Substitutions in an antibody Fv modelled against a ThiS family protein

The target is a ThiS family protein: MAKLRLLKTGHGDLCLAEWDKDRPETITDAAAAFAEHFTPGRLAFRLDGPGQTRPIRAFDATAPEILLVPAIQGG

The starting Fv, with VH and VL each numbered sequentially: VH: EVQLQQSGAELVKPGASVKLSCTSSGFSFADYFYQWVKQRPEEGLEWIGRIYPGDGYLKYDPKFQGKATITVDTSSNTAYLQLNSLTSEDTALYYCTRLEVLTVRLKEYWGQGTLVTVSA VL: DIQMTQSPASLSASVGETVTITCRASGNVGYYVSWFQQKQGKSPQLLVYSASRLADGVPSRFSGSGSGTQYSLKINSLQPEDFGTYYCQHTGRGPDTFGGGTKLEIK

Co-folded model of the target and the binder:
């Protein structure tokens, strides 16, 4: 089970979706959730384990975990 | 117009093997799932298995383990189904399918089918 | 493995009628049910996935429903192009087994 999570400032993480290649339709749902929540001003990362964090610009079904974070903006 | 082009009909003898091909048009071969489905005359549909070229995910129906081998060649955008030790039970129409999972709604394209006839 | 028992095996109906085809799973499939249409001499086409979601380009007269082990495909106001064979399939657990099919014929 792979996961799409959103880091909420001050509230920890929210799991937006889970997907599984045994059920390809779950990938379509997770990609839709990614597109909905990957808004301007957010960053996306795939997490492949300790110290293995890589930025992404599009949903990646091969990732075990994707984290959306707000970008820190001054002003 | 043609999303999946399957190889032509096969006439083979019992005990032989055959390798069917399914060439995919489109932008992202590695981002699609490819599946194979068997349909015998006057019979329903039987799911054989699914492969995801992006990371090598591969799943078979256990009853096709050892009978069928699904592979891909990303350089030619082609998925393959190899059938071993053919018997009359393997005479069927074999479809490849392509699942596009990175769209707003799931899309599934089916090839035209390849008829395999196993005859002594 | 989860088996899909599809009923009826055949069904006769007239243009304009509403029909319902059902599939019963031998175990819970968690809404992971798809429906396909196969017209005579053609490849199957996806109609519904995830129990109730219409595939791209599918008319709204088709609808899917169900939960647990019981799933249905409903076709409102049948059109001439709707006659053919319909299959359910699960992607819940184990192999992605199809139902045995329902042949929908013009009355």
């Amino acid at each position: 089970m792979a996961k799409l999570r959103l880091l909420k400032t001050g509230h920890g993480d929210l799991c937006l979706a889970e997907w599984d290649k045994d059920r390809p339709e779950t990938i379509t749902d997770a990609a839709a959730a990614f597109a909905e929540h990957f808004t301007p001003g957010r960053l996306a990362f795939r997490l492949d384990g300790p110290g293995q964090t890589r930025p992404i610009r599009a949903f990646d079904a091969t990732a075990p975990e994707i984290l959306l974070v707000p970008a820190i903006q001054g002003g | 117009e043609v999303q999946l082009q399957q190889s032509g009909a096969e006439l083979v003898k019992p005990g032989a093997s055959v390798k069917l091909s399914c060439t995919s048009s489109g932008f992202s071969f590695a981002d699609y799932f490819y599946q194979w489905v068997k349909q015998r005359p006057e019979e329903g549909l039987e799911w054989i298995g699914r492969i995801y070229p992006g990371d090598g995910y591969l799943k078979y129906d256990p009853k096709f383990q050892g009978k069928a081998t699904i592979t891909v060649d990303t350089s030619s955008n082609t998925a393959y189904l190899q059938l071993n030790s053919l018997t009359s039970e393997d005479t069927a129409l074999y479809y490849c399918t392509r699942l596009e999972v990175l769209t707003v709604r799931l899309k599934e394209y089916w090839g035209q089918g390849t008829l395999v006839t196993v005859s002594a | 493995d989860i088996q899909m028992t599809q009923s009826p095996a055949s069904l006769s109906a007239s243009v304009g009628e509403t029909v319902t085809i059902t599939c019963r799973a031998s175990g819970n499939v968690g809404y992971y049910v798809s429906w396909f249409q196969q017209k005579q001499g053609k490849s199957p086409q996806l109609l519904v996935y995830s129990a109730s979601r219409l595939a791209d380009g599918v008319p709204s007269r088709f609808s899917g429903s169900g939960s647990g082990t019981q799933y249905s495909l409903k076709i409102n106001s049948l059109q001439p192009e709707d006659f053919g064979t319909y299959y359910c399939q699960h992607t819940g657990r184990g192999p992605d087994t199809f139902g045995g099919g329902t042949k929908l014929e013009i009355k």

Every structure and binding outcome here is computed from predicted complexes, and none has been measured.

Round 1 pairs VH L102I with VL Y49L and is predicted to impair binding severely. In the starting design, VH Leu102 in CDR-H3 rests against the target's Phe59, while VL Tyr49, a framework residue, lies against the target's Glu25. The variant has no reliable placement on the target, so its contacts cannot be read, and either substitution could be responsible. The starting design remains the parent.

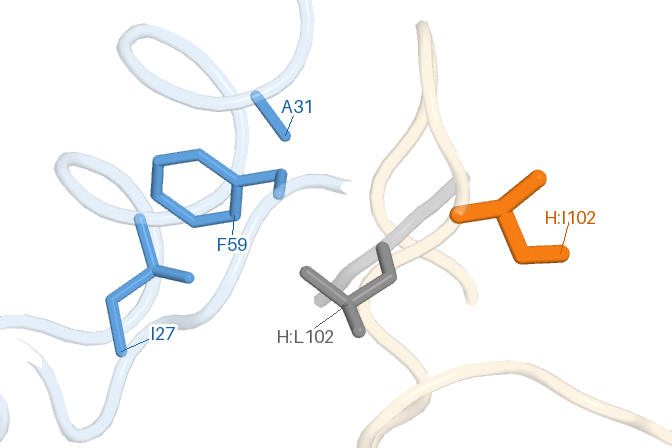
VH L102I near target Ile27, Ala31 and Phe59, with the old side chain gray, the new one orange and the target's residues blue. Throughout, dashed lines are the polar contacts of just the one model drawn; the text follows the consensus of the predictions, so the two can differ.

Round 2 tries VH R50Y, which is predicted to diminish binding sharply. VH Arg50 in CDR-H2 hydrogen bonds to the backbone of target Lys21 and Asp22 and touches target Pro24. With tyrosine, the model finds no convincing complex. Arginine's flexible reach and multiple donors suit backbone carbonyls, and a rigid ring with one hydroxyl probably cannot do the same job.

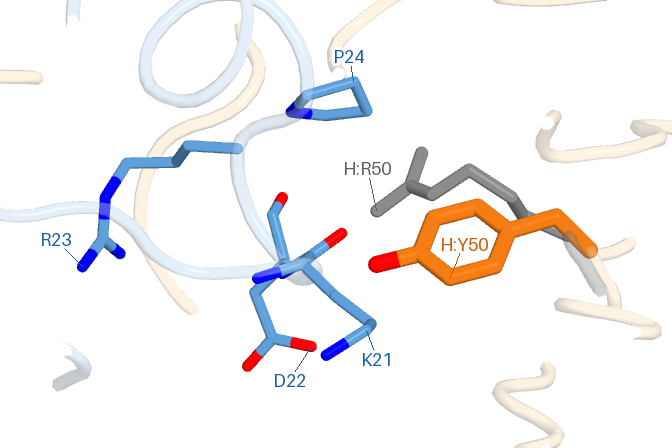
VH R50Y, with the variant laid onto the earlier design's pose, beside target Lys21, Asp22, Arg23 and Pro24.

In round 3, VH D55Y is predicted to impair binding greatly. VH Asp55, also in CDR-H2, forms a salt bridge with target Lys21 and sits against both that lysine and target Thr62. Tyrosine removes the negative charge and adds bulk, either of which might explain why the variant's position is uncertain.

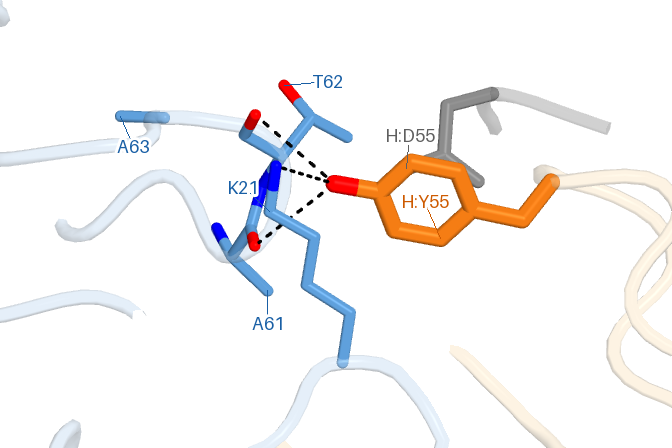
VH D55Y near target Lys21, Ala61, Thr62 and Ala63.

Round 4 brings VH F33L/Y57R, and the pair is predicted to diminish binding heavily. VH Phe33 in CDR-H1 covers target Lys21, Pro24 and Ile27. VH Tyr57 in CDR-H2 lies along target Lys21 and Asp22, hydrogen bonding to the lysine's backbone and to the aspartate. No dependable complex emerges once both rings are gone. Arginine might seem a natural partner for that aspartate, but it also brings positive charge toward the lysine. The two effects cannot be separated.

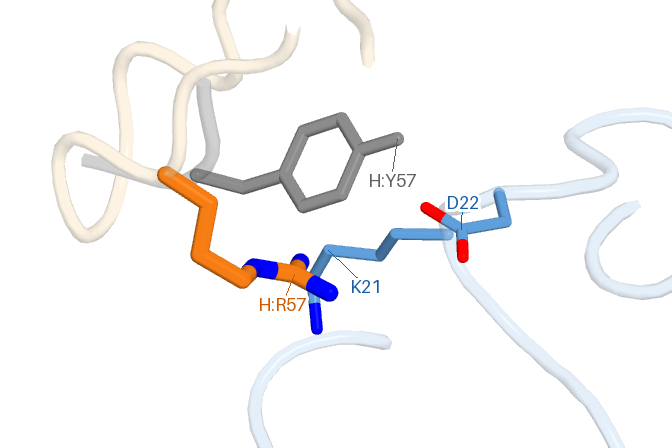
VH Y57R, with the variant laid onto the earlier design's pose, beside target Lys21 and Asp22.

Round 5 makes VH Y32A, which is predicted to improve binding. Neither tyrosine nor alanine at this CDR-H1 position keeps a steady contact with the target, so the contacts do not explain the gain. An indirect effect on the neighbouring VH Phe33 is conceivable. This variant becomes the parent.

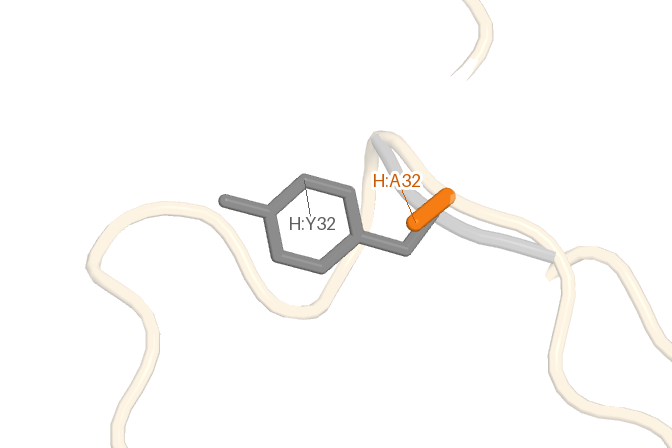
VH Y32A, with no target residue close enough to be drawn.

For round 6, VH L99A with VL T91W is predicted to impair binding drastically. In the parent, VH Leu99 in CDR-H3 presses on target Pro24, and VL Thr91 in CDR-L3 hydrogen bonds to target Glu25. The variant cannot be placed with confidence. Alanine may leave the proline poorly covered, or tryptophan may crowd a site suited to a small hydroxyl.

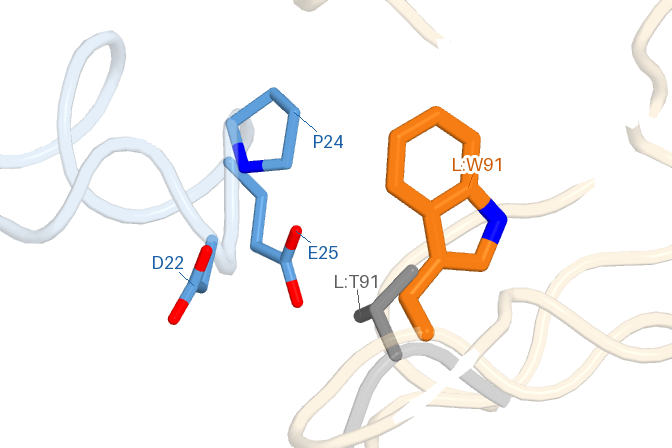
VL T91W near target Asp22, Pro24 and Glu25.

Round 7 tests VH V101I/L106M in CDR-H3 and is predicted to leave binding about the same. VH Ile101 does what valine did, contacting target Pro24 and Ile27 and hydrogen bonding through its backbone to target Thr28. Those bonds do not need a particular side chain, which may explain the tolerance. VH Leu106 only grazes target Pro24, Glu25 and Thr28, whereas methionine settles against the proline and glutamate. VH Tyr52 also picks up target Thr62. The added contact brings no clear benefit, and the parent stays.

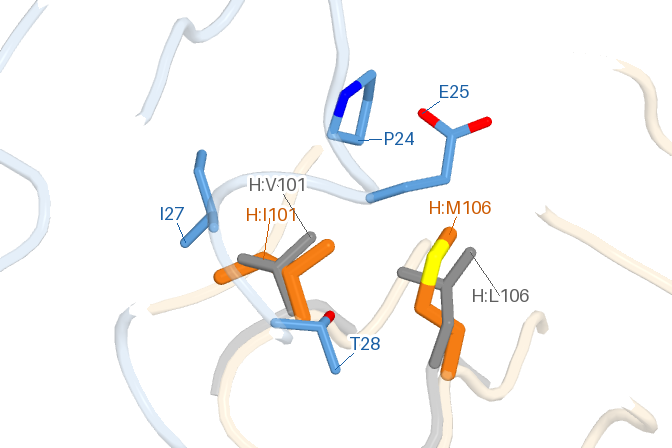
VH V101I/L106M beside target Pro24, Glu25, Ile27 and Thr28.

Round 8 repeats VH D55Y, now with VH Ala32 present, and again it is predicted to diminish binding steeply. The aspartate still pairs with target Lys21 and touches target Thr62 in the parent, and the tyrosine variant again has no trustworthy placement. The agreement across both backgrounds suggests a real preference in the model for the small acidic side chain.

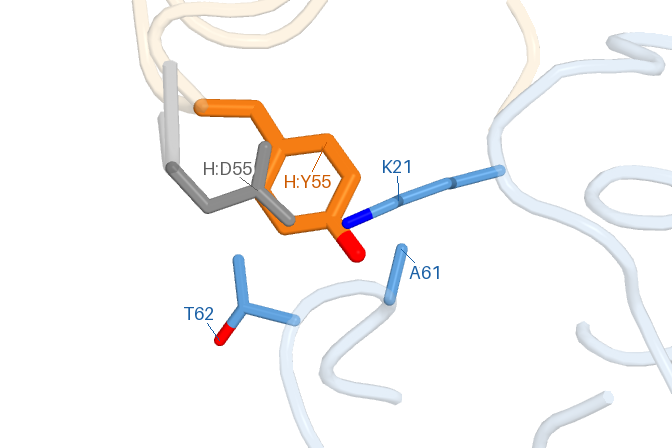
VH D55Y near target Lys21, Ala61 and Thr62.

In round 9, VH V104P/L106M is predicted to boost binding. VH Pro104 just brushes target Thr28, as valine did, and VH Met106 again turns a glancing contact into packing against target Pro24 and Glu25. VH Tyr52 gains target Thr62, while VH Asp55 stops packing on target Lys21 but keeps the salt bridge. Proline restricts the backbone and may steady CDR-H3. Round 7 hints that methionine is not sufficient, but neither substitution is tested alone. Both are carried forward in the new parent.

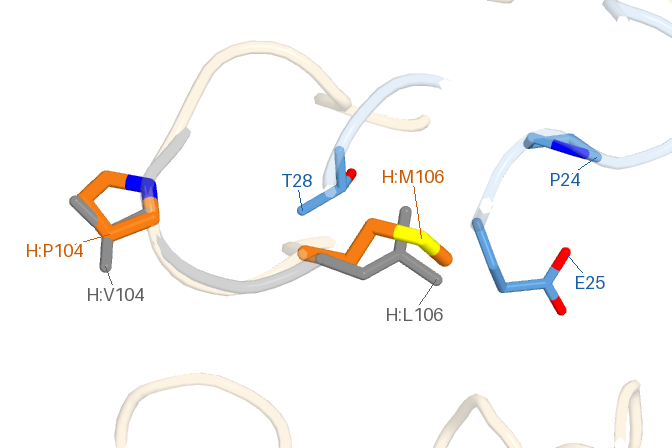
VH V104P/L106M beside target Pro24, Glu25 and Thr28.

Round 10 introduces VL Y32F, with essentially no change in predicted binding. In CDR-L1, phenylalanine lies against target Arg23, Glu25 and Thr26 just as tyrosine does, suggesting that the ring does the work and the hydroxyl is dispensable. VH Tyr57 gains a hydrogen bond to the backbone of target Asp22, but the parent is retained.

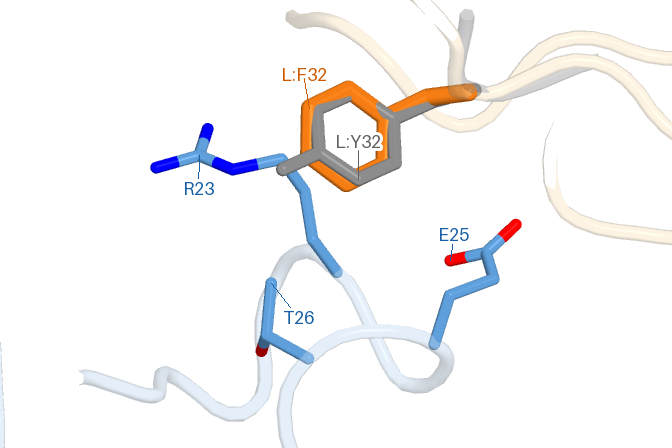
VL Y32F beside target Arg23, Glu25 and Thr26.

VH Y52K/G54A, in round 11, is predicted to impair binding substantially. VH Tyr52 in CDR-H2 spans target Lys21, Ala61 and Thr62, and lysine trades that packing for a hydrogen bond to the backbone of target Lys21. VH Gly54 skims target Thr62, while alanine makes no lasting contact.

Their neighbours shift too. VH Phe33 moves from target Lys21 to Asp22, and VH Tyr57 packs on that aspartate but loses its bond to the lysine's backbone. VH Asp55 leaves target Thr62 and ends up near the like charge of target Asp22. The pair seems to disturb the whole arrangement around this target loop.

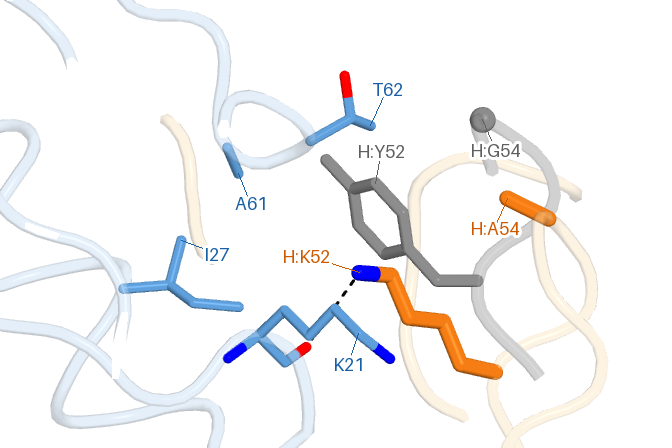
VH Y52K/G54A near target Lys21, Ile27, Ala61 and Thr62.

Round 12 combines VH R50V with VL Y32N and is predicted to diminish binding by a wide margin. Valine has no side-chain donors to replace the bonds from VH Arg50 to the backbone of target Lys21 and Asp22, and it makes no steady contact. The Fv adopts a different pose, in which VL Asn32 touches target Ala58 and Phe59 and hydrogen bonds to the latter's backbone, instead of meeting target Arg23, Glu25 and Thr26. These new contacts probably reflect the loss of the original fit.

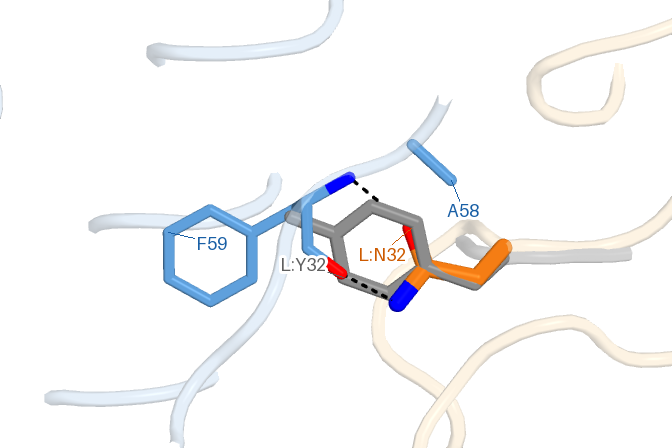
VL Y32N near target Ala58 and Phe59, with the old binder laid onto the new pose.

Round 13 puts VH L102T together with VL Y32F, a combination predicted to improve binding. VH Thr102 keeps leucine's contact with target Phe59, and VL Phe32 keeps tyrosine's contacts with target Arg23, Glu25 and Thr26. VH Tyr57 gains packing and a backbone hydrogen bond at target Asp22, and VH Pro104 now reaches target Ala32.

Since VL Y32F alone was neutral on the same parent, threonine appears to make the difference, at least in this pairing. Its smaller side chain may let CDR-H3 settle closer to the target's helix. It also branches at the beta carbon, like isoleucine, so branching alone is an unlikely explanation for round 1. Both substitutions join the parent.

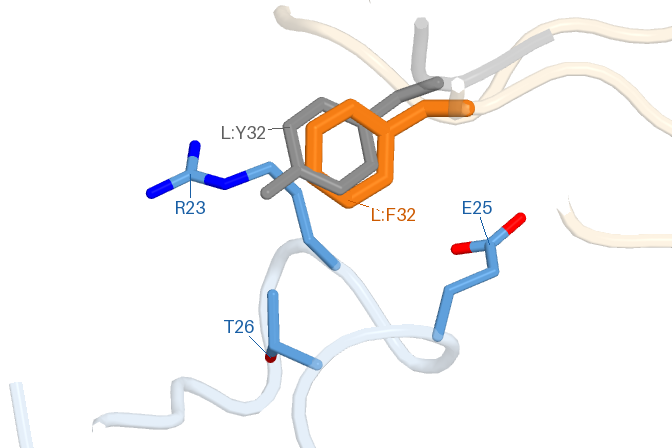
VL Y32F beside target Arg23, Glu25 and Thr26.

In round 14, VH K107R is predicted to have little effect on binding. Neither side chain at this CDR-H3 position engages the target steadily, and the charge is conserved. The parent keeps its lysine.

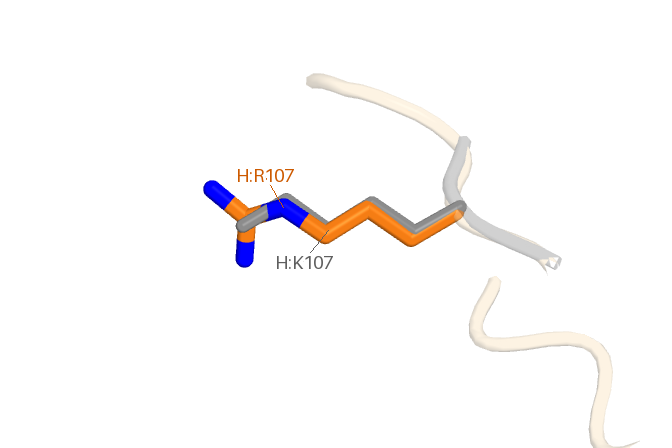
VH K107R, with no target residue close enough to be drawn.

Round 15 makes VH Y57S/L99F and is predicted to impair binding severely. The parent's VH Tyr57 packs along target Lys21 and Asp22, bonding to both backbones and to the aspartate itself, while VH Leu99 meets target Pro24. The model cannot settle on a complex for the variant. Serine keeps a hydroxyl but lacks tyrosine's reach and surface, and phenylalanine may fit poorly against the proline.

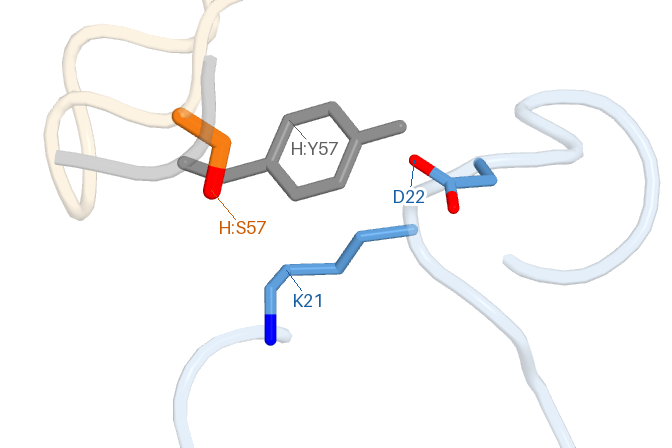
VH Y57S near target Lys21 and Asp22.

With VH M106F and VL T91F, round 16 is predicted to diminish binding greatly. VH Phe106 retains methionine's contacts with target Pro24 and Glu25 and adds target Thr28. VL Phe91 still touches target Pro24 but cannot make threonine's hydrogen bond to target Glu25. VH Tyr57 loses its bond to the backbone of target Asp22, and VL Tyr31 loses one to target Asp29. Extra packing and a new salt bridge between VH Lys59 and target Asp22 apparently fail to offset the lost hydrogen bonds.

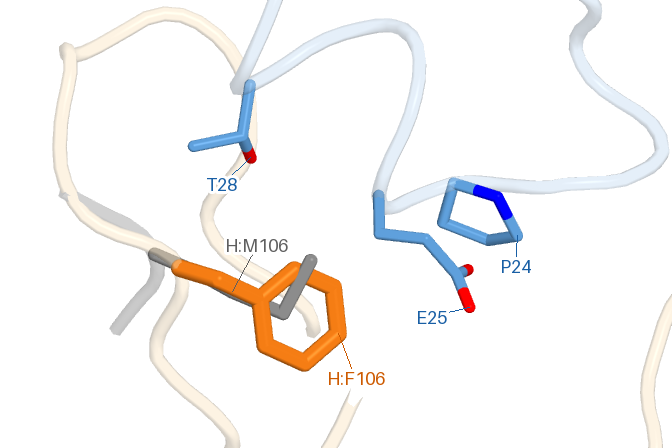
VH M106F beside target Pro24, Glu25 and Thr28.

Round 17 tries VH Y57V with VL Y31N, which is predicted to impair binding strongly. Valine keeps only the packing on target Lys21 and gives up all of VH Tyr57's hydrogen bonds. VL Tyr31 in CDR-L1 lies against target Glu25 and hydrogen bonds to target Asp29, but the shorter asparagine holds neither contact. VH Lys59 now touches target Asp22 and bonds to its backbone, without rescuing the design.

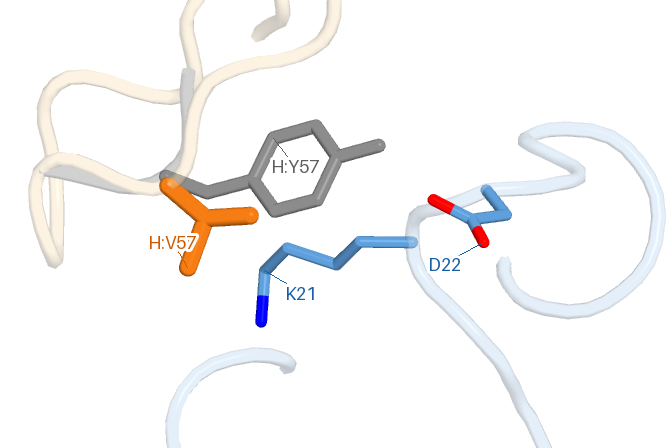
VH Y57V beside target Lys21 and Asp22.

In round 18, VH Y57V with VL Y31S is likewise predicted to diminish binding sharply. VH Val57 again touches only target Lys21, and VL Ser31 makes no steady contact, although VL Tyr49 regains target Glu25. Small polar residues seem unable to match the reach of VL Tyr31. Since this round and the previous one both remove VH Tyr57 as well, the cost of each tyrosine's loss is unresolved.

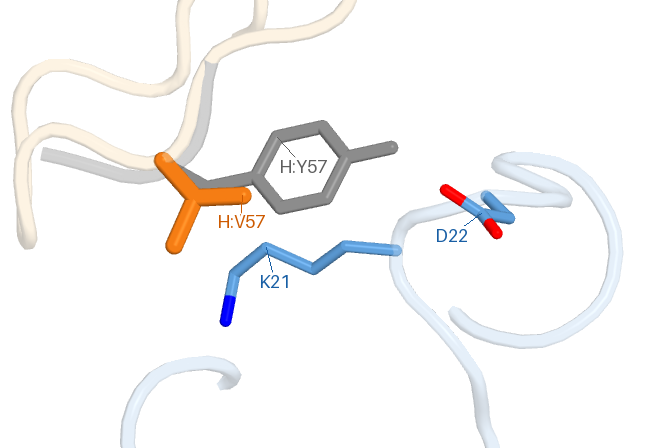
VH Y57V near target Lys21 and Asp22.

The best design is the round 13 variant, carrying VH Y32A/L102T/V104P/L106M and VL Y32F. It has a confidently modelled interface and is predicted to improve binding greatly over the start.

Its sequence is: VH: EVQLQQSGAELVKPGASVKLSCTSSGFSFADAFYQWVKQRPEEGLEWIGRIYPGDGYLKYDPKFQGKATITVDTSSNTAYLQLNSLTSEDTALYYCTRLEVTTPRMKEYWGQGTLVTVSA VL: DIQMTQSPASLSASVGETVTITCRASGNVGYFVSWFQQKQGKSPQLLVYSASRLADGVPSRFSGSGSGTQYSLKINSLQPEDFGTYYCQHTGRGPDTFGGGTKLEIK

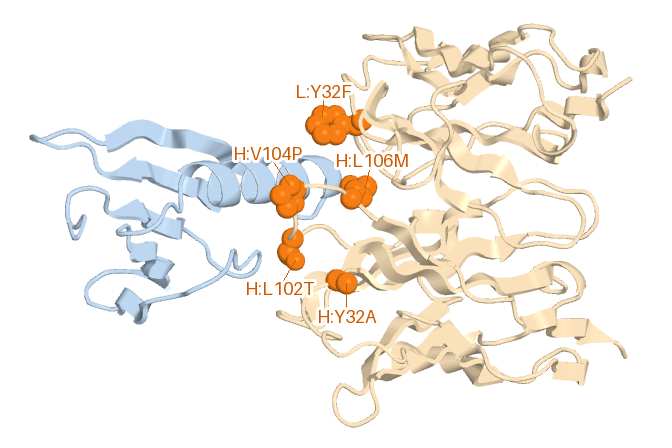
The whole final complex, with the target pale blue, the binder pale orange and the side chains that differ from the start shown as orange spheres.

Against the target's Lys21 and Asp22 loop, the predictions favor a precise polar fit: arginine at VH 50 for the backbone, aspartate at VH 55 for the lysine's charge, and tyrosine at VH 57 for both packing and hydrogen bonds. The rings of VH Phe33 and Tyr52 flank the same lysine.

Along the helical stretch from target Pro24 to Ala32, they favor moderately sized nonpolar side chains, namely VH Leu99, Val101 or Ile101, Pro104 and Met106, with the backbone of VH 101 bonded to target Thr28. Target Glu25 and Asp29 take hydrogen bonds from VL Thr91 and Tyr31, and VL 32 accepts either phenylalanine or tyrosine. Threonine suits VH 102 beside target Phe59, and alanine is favored at VH 32 despite making no steady contact.

The clearest changes to avoid are tyrosines at VH 50 and 55. The predictions also disfavor bulky aromatics at VL 91 and removal of the contacting rings, though that evidence comes from paired substitutions. Overall, they favor keeping the polar anchors intact while adjusting the fit of CDR-H3.